# Minibinder substitutions against peptide deformylase

The target was peptide deformylase from Actinomycetota.

Target sequence: MALKIRTFGDPVLREKSHRIEKIDSDVKELIREMSETLEESPGRIGLAAPQVGILKRLFIYDLGYGLRCLINPDIVCGEGEELSEEGCLSFPGVYVAVPRFEKVRIRCLTQRGQDIVIEAEGFGARILQHEYDHLEGILIVDRCDSEEKKRALKEYQELDIQRTFECG

Starting binder: GEREAFLRALDEALEREVGRFPGSIKTEEDAREFMFYFNRRALAENPRFREEIERNRDGYARRALELARARRQ

Modelled complex:
């Protein structure tokens, strides 16, 4: 069953997610529900648990190699810097320029409990860093300069008012 | 017709979306990952054009890479 995506303004998006101590049936069910949610969501390739209201340190993504789940991820190191626009499912209709590492090394658990290290570059690295930030309660507007943040928040408010009016 | 109009809109959307990520699309692997993202979105928004979108998968990865390179200049 697909879960509801939480959007900007919801306090859950600003909370730090809690470590998963045991990969039990509740965690496995969450992964299934998040996978269904991602599958039913237009233009989505990644989803973090806080975006569906669950403060657990996991996210899922698919870069074309099948669905992957990272549990208790830590960014061990990053190299380089690249500035590109990002949008977010929790901040619909708005894009901001976000600096990210060009390359990252991430330590995590798989959903089977194996301790692994993932190295990612370019587009994939950007996606993983974006999803990781959600586990810290960090949104894309926290990573752009103050002028861009002001513009993005104003634009979001205008879009949100318009959507509310259209829904009646 | 409607199919040709869709293909033109798809090409315009590709150019627009690449323009948002030109620094993140540097290698053929980047382009394939980006095209997976792009095609998922296109299919979700236009399920009736599944065949056209799926046929586009491999051919547009190199185009996305070329567009990103041009946008960085």
């Amino acid at each position: 069953m697909a879960l509801k995506i939480r959007t900007f303004g919801d306090p859950v998006l600003r909370e730090k997610s809690h470590r998963i101590e045991k990969i039990d049936s509740d965690v496995k069910e969450l992964i299934r529900e998040m996978s269904e949610t991602l599958e039913e969501s237009p233009g989505r390739i990644g989803l973090a648990a806080p975006q569906v209201g669950i403060l657990k340190r996991l996210f899922i993504y698919d870069l074309g190699y099948g669905l992957r789940c990272l549990i208790n991820p830590d960014i061990v190191c990053g190299e380089g810097e690249e500035l590109s626009e990002e949008g977010c499912l929790s901040f619909p209709g708005v894009y901001v320029a976000v600096p990210r590492f060009e390359k990252v090394r991430i330590r995590c658990l798989t959903q089977r409990g194996q301790d692994i290290v993932i190295e990612a570059e370019g587009f994939g690295a950007r996606i993983l860093q974006h999803e990781y930030d959600h586990l810290e309660g960090i949104l894309i507007v926290d990573r752009c300069d103050s002028e861009e943040k002001k513009r993005a928040l104003k634009e979001y408010q205008e879009l949100d008012i318009q959507r509310t009016f259209e829904c009646g | 017709g409607e199919r040709e109009a869709f293909l033109r809109a798809l090409d315009e959307a590709l150019e627009r979306e690449v323009g948002r990520f030109p620094g993140s699309i540097k290698t053929e692997e980047d382009a394939r990952e980006f095209m997976f993202y792009f095609n998922r979105r296109a299919l979700a928004e236009n399920p009736r054009f599944r065949e056209e979108i799926e046929r586009n998968r491999d051919g547009y990865a190199r185009r996305a890479l070329e567009l990103a390179r041009a946008r960085r200049q």

All structures and binding outcomes below came from computation, and none was measured experimentally.

## E33R/F36L

The predicted interaction of the E33R/F36L mutant lost a great deal of strength against the running best, here the starting design. In the binder's second helix, Glu33 had rested against target Leu63 and Tyr65 and hydrogen-bonded to Tyr65 and the Gly124 backbone. Binder Phe36 had covered target Ile45, Asp62, Leu63 and Gly64. The mutant could not be placed reliably on the target. Either the charge reversal or the loss of the aromatic ring could have been responsible.

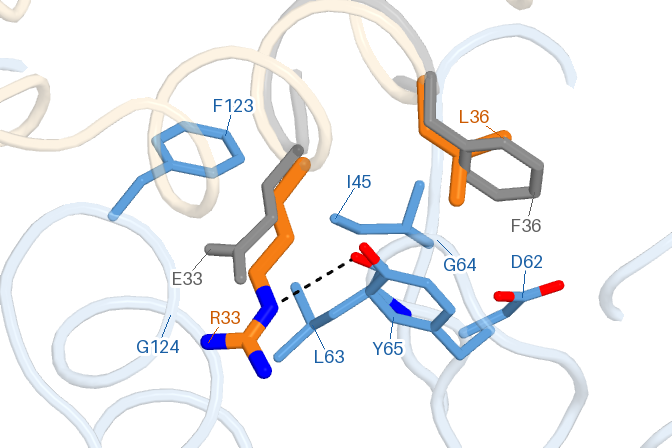
E33R/F36L near target Ile45, Leu63, Tyr65 and Gly124, with old side chains in gray, new ones in orange and target residues in blue. Throughout, dashed lines are the polar contacts of just the one model drawn; the description keeps to bonds found in a majority of the models.

## E33K/A44R

Next to the running best, the E33K/A44R mutant was predicted to bind far worse. Lysine removed the carboxylate that binder Glu33 had offered to target Tyr65 and Gly124. Further along the helix, a long arginine replaced binder Ala44, which had sat against target Pro42. No dependable binding mode emerged, so lost hydrogen bonds and crowding both remained possible explanations.

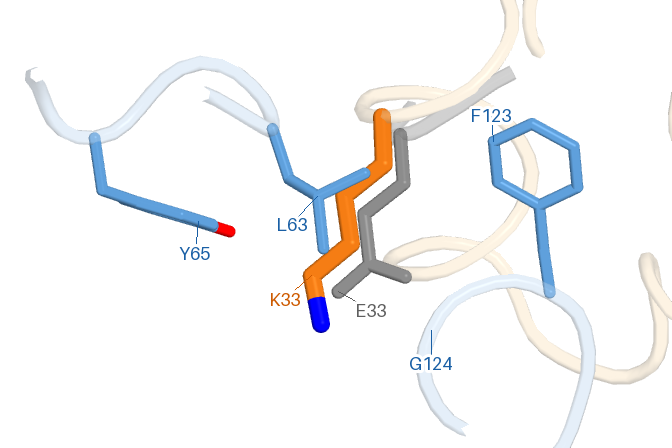
E33K with target Leu63, Tyr65, Phe123 and Gly124.

## D30S

Logged D30S. Predicted affinity for the target: improved. Binder Asp30, early in the second helix, had hydrogen-bonded to the backbone of target Phe123, whereas serine only grazed target Gly122 and Phe123. The contacts alone did not explain the gain, though removing a negative charge near target Glu121 may have helped. This mutant became the running best.

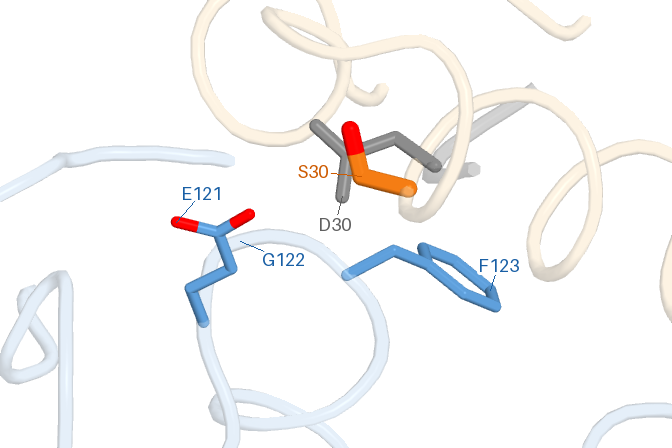
D30S with target Glu121, Gly122 and Phe123.

## R20E

The modelled interaction of the R20E mutant lost strength against the running best. Binder Arg20, in the first helix, had lain against target Glu85 and Tyr95 and made a backbone-to-backbone hydrogen bond with Glu85. Glutamate put a like charge beside that acidic target residue, which probably repelled it. Binder Phe21 also shifted from target Phe123 to Ser84 and Glu85, and binder Arg40 lost its hydrogen bond to the backbone of target Leu38.

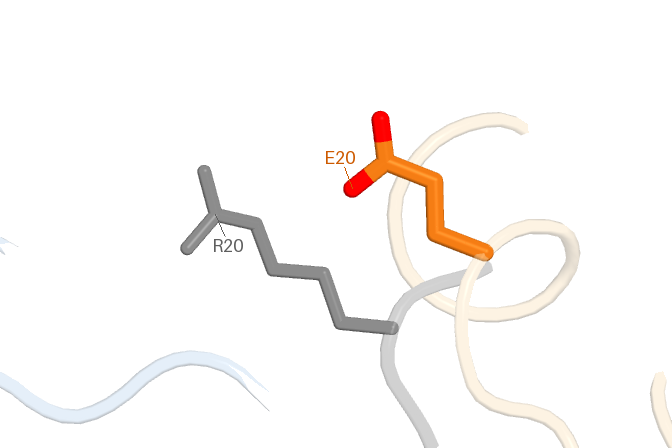
R20E with the old binder laid onto the new pose, and no target residue close enough to be drawn.

## F34I

Next to the running best, the F34I mutant was expected to bind worse. Binder Phe34, in the second helix, had leaned against target Phe123. With isoleucine, the binder's position on the target became uncertain. Both side chains are hydrophobic, so the result suggested that the reach or flat face of the ring mattered.

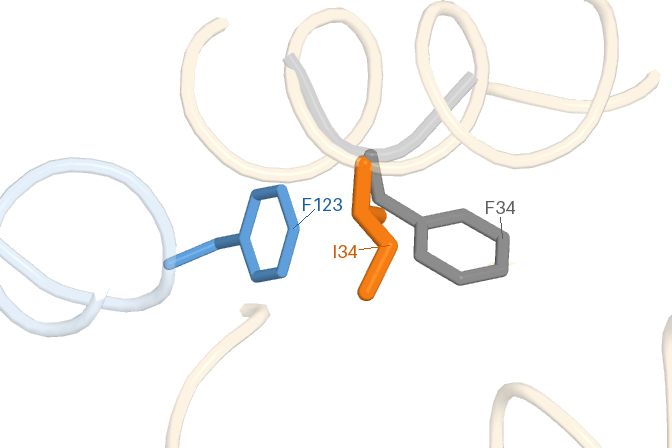
F34I with target Phe123.

## R20Y/G23S

Logged R20Y/G23S. Computed affinity for the target: worsened. Binder Tyr20 still touched target Glu85, but lacked arginine's backbone hydrogen bond to it and the contact with target Tyr95. Binder Gly23 had hydrogen-bonded to target Glu82 through its backbone, while serine simply lay against that residue. Both positions gave up a polar contact, and their effects could not be separated.

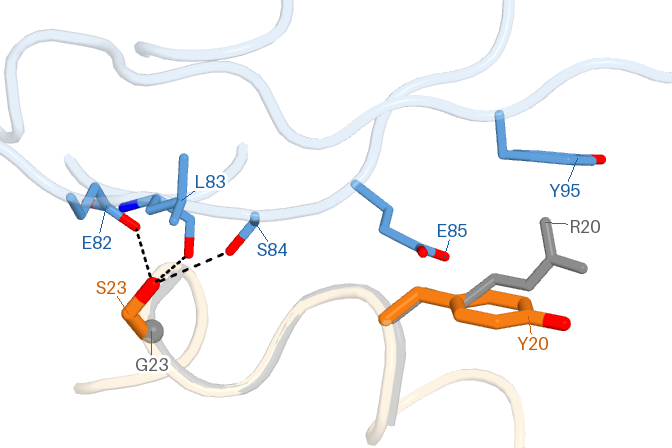
R20Y/G23S with target Glu82, Ser84, Glu85 and Tyr95.

## R20W/E33D

The predicted interaction of the R20W/E33D mutant was far weaker than that of the running best, and no trustworthy complex was obtained. Tryptophan put a bulky, neutral ring where binder Arg20 had met target Glu85 and Tyr95. Aspartate kept the charge of binder Glu33 but is one methylene shorter, and may have fallen short of target Tyr65 and Gly124. Neither substitution could be singled out.

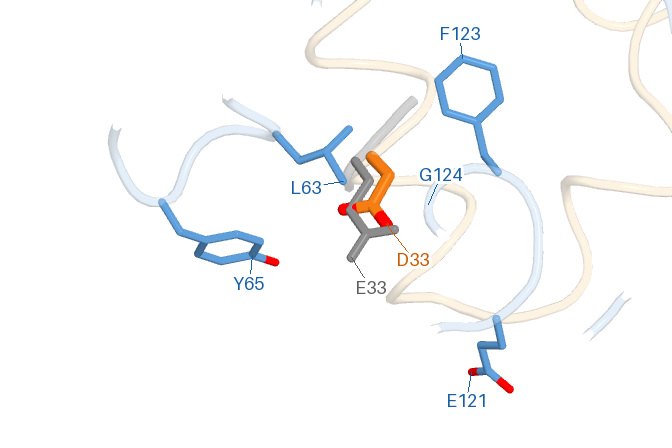
E33D with target Leu63, Tyr65, Glu121, Phe123 and Gly124.

## E29D

Next to the running best, the E29D mutant was predicted to bind worse. Binder Glu29, in the second helix, had sat close to the like charge of target Glu121, while aspartate only brushed target Tyr65. Binder Lys26 gained a salt bridge to target Glu82, but binder Arg20 lost its backbone bond to target Glu85 and its contact with Tyr95. Binder Phe21 again left target Phe123 for Ser84 and Glu85. These losses in the first helix may have outweighed any relief from repulsion.

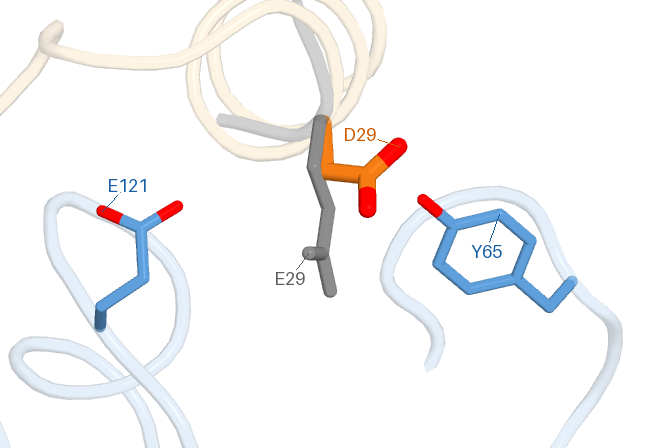
E29D with target Tyr65 and Glu121.

## F21L/G23H

Logged F21L/G23H. Predicted affinity for the target: improved. In the first helix, binder Leu21 preserved the hydrophobic contact that phenylalanine had made with target Phe123. Binder His23 lay against target Glu82 in place of glycine's backbone hydrogen bond. Binder Arg40 lost its hydrogen bonds to the backbones of target Leu38 and Arg44, so these were apparently dispensable. The contacts gave no clear reason for the gain, and both substitutions were carried forward together.

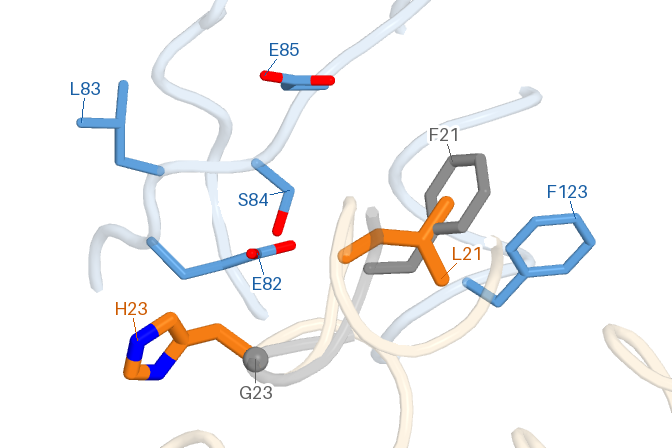
F21L/G23H with target Glu82, Ser84, Glu85 and Phe123.

## E33P

The computed interaction of the E33P mutant lost strength against the running best. Proline retained contact with target Leu63, but gave up binder Glu33's contact with target Tyr65 and its hydrogen bonds to Tyr65 and the Gly124 backbone. It also tends to distort a helix. Together with the earlier mutants at this position, this suggested that the site suited a hydrogen-bond acceptor of glutamate's length.

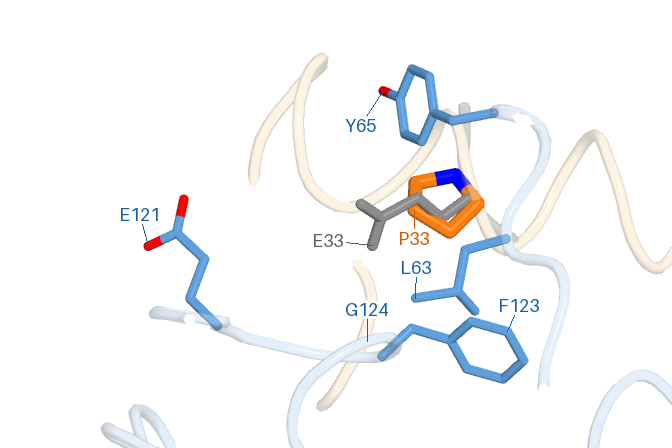
E33P with target Leu63, Tyr65, Phe123 and Gly124.

## L21F/F36L

Next to the running best, the L21F/F36L mutant was expected to bind far worse, and its docking was unreliable. Binder Leu21 had touched target Phe123, and binder Phe36 had spanned target Ile45 and Asp62 through Gly64. Phenylalanine at binder position 21 had been tolerated in earlier designs, so suspicion fell on Leu36, which may have been too small to cover its patch. However, F36L was never tested alone.

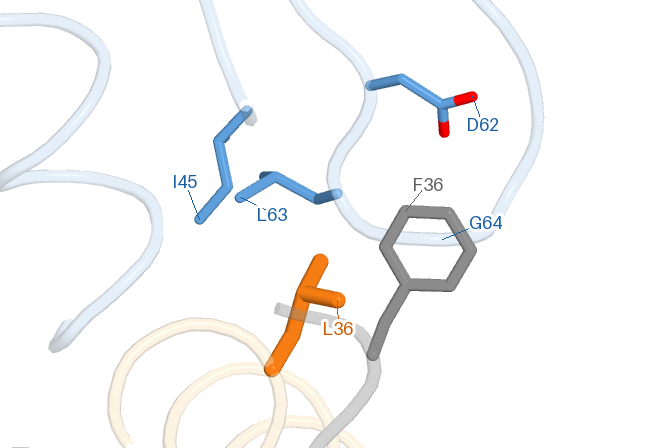
F36L with target Ile45, Asp62, Leu63 and Gly64.

## P22K

Logged P22K. Modelled affinity for the target: improved. Binder Pro22, in the first helix, had made only glancing contact with target Ser84, and lysine had no persistent partner on the target. Nearby, binder Ser24 gained a hydrogen bond to target Ser84 and another, through its backbone, to Glu82. Binder Tyr37 lost contact with target Gly43. The benefit was probably indirect, with removal of the rigid proline letting the backbone settle against the target strand. Lys22 was kept.

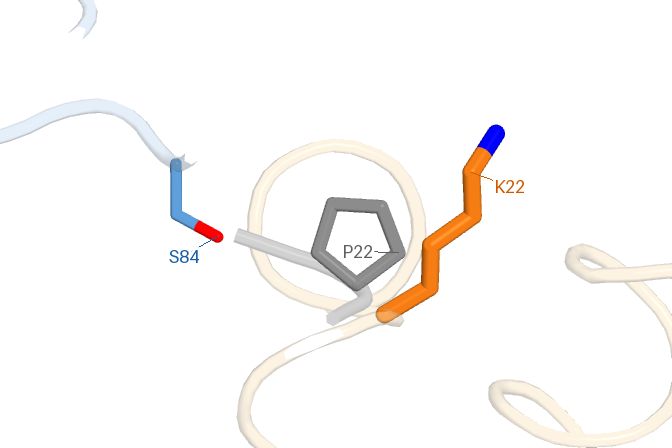
P22K with target Ser84.

## T27S/A61S

The predicted interaction of the T27S/A61S mutant gained strength over the running best. In the loop between the binder's first two helices, Ser27 kept threonine's hydrogen bond to target Glu121 but no longer pressed against it. Binder Ser30 gained hydrogen bonds to target Glu121 and the Phe123 backbone, and binder Glu33 came into contact with Phe123. Binder position 61, in the third helix, had no lasting target contact before or after. Losing threonine's methyl group may have allowed a closer fit, although its effect was not isolated. Both substitutions were retained.

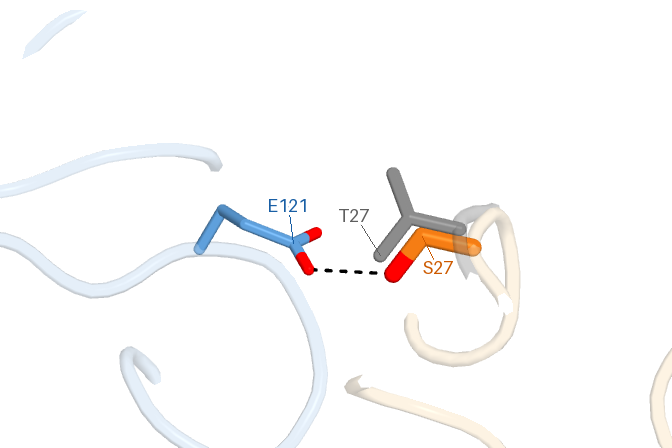
T27S with target Glu121.

## S30E

Next to the running best, the S30E mutant was predicted to bind far worse. Binder Ser30 had hydrogen-bonded to the side chain of target Glu121 and the backbones of Glu121 and Phe123. With glutamate, no credible arrangement of the complex was found. A longer, acidic side chain probably crowded this spot and repelled target Glu121, consistent with serine's earlier advantage over aspartate.

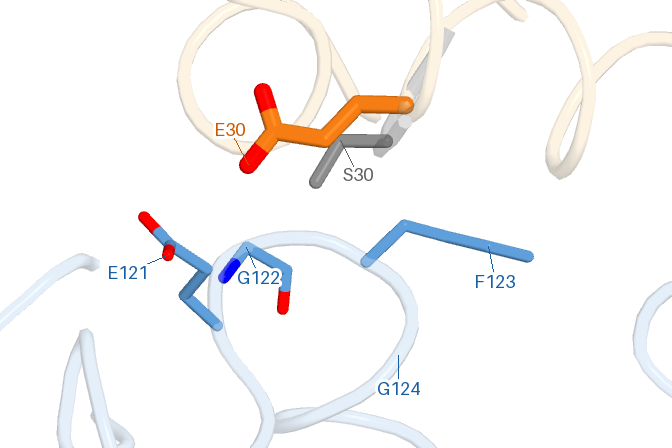
S30E with target Glu121, Gly122, Phe123 and Gly124.

## L21E

Logged L21E. Predicted affinity for the target: worsened. Like leucine, binder Glu21 touched target Phe123, and it added a hydrogen bond to target Ser84. Binder His23 and Lys26 picked up a contact and a salt bridge, respectively, with target Glu82. However, binder Ser24 lost hydrogen bonds to target Glu82 and Ser84, and binder Ser30 lost one to target Glu121. A charge beside the target's aromatic ring seemed a poor trade for leucine and those serine bonds.

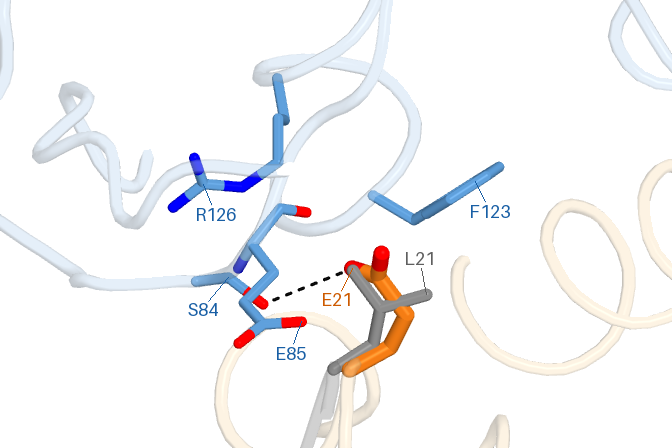
L21E with target Ser84, Glu85, Phe123 and Arg126.

## Final design and target preferences

The best design carried F21L/P22K/G23H/T27S/D30S/A61S. It was predicted to bind far better than the starting design, with a confidently modelled interface.

Final binder: GEREAFLRALDEALEREVGRLKHSIKSEESAREFMFYFNRRALAENPRFREEIERNRDGYSRRALELARARRQ

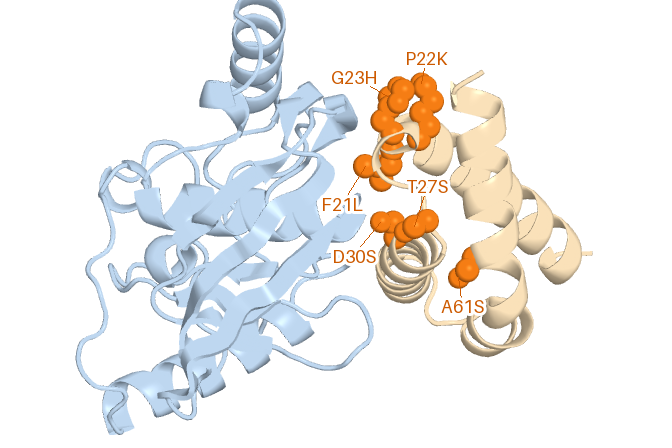
The final complex, with the target in pale blue, the binder in pale orange and side chains that differ from the start as orange spheres.

The predictions favored a hydrophobic cluster around target Phe123, formed by binder Leu21, Phe34 and Tyr37, with the ring at position 34 preferred over isoleucine. Binder Phe36 covered the patch around target Ile45 and Leu63, where a large aromatic side chain appeared safest. Binder Glu33 supplied a long acceptor for target Tyr65 and Gly124.

The target's acidic residues were matched by positive charges and small hydroxyl groups. Binder Arg20 and Lys26 formed salt bridges with target Glu85 and Glu102, respectively. Binder Ser27 and Ser30 hydrogen-bonded to target Glu121, and binder Ser24 tied together target Glu82, Ser84, Phe123 and Arg126.

On the binder, the predictions disfavored acidic residues at positions 20, 21 and 30, aspartate at 29, and proline at 22 or 33. They also argued against aromatics at 20, basic or shortened side chains at 33, leucine at 36 and arginine at 44, although those were only tested alongside other substitutions.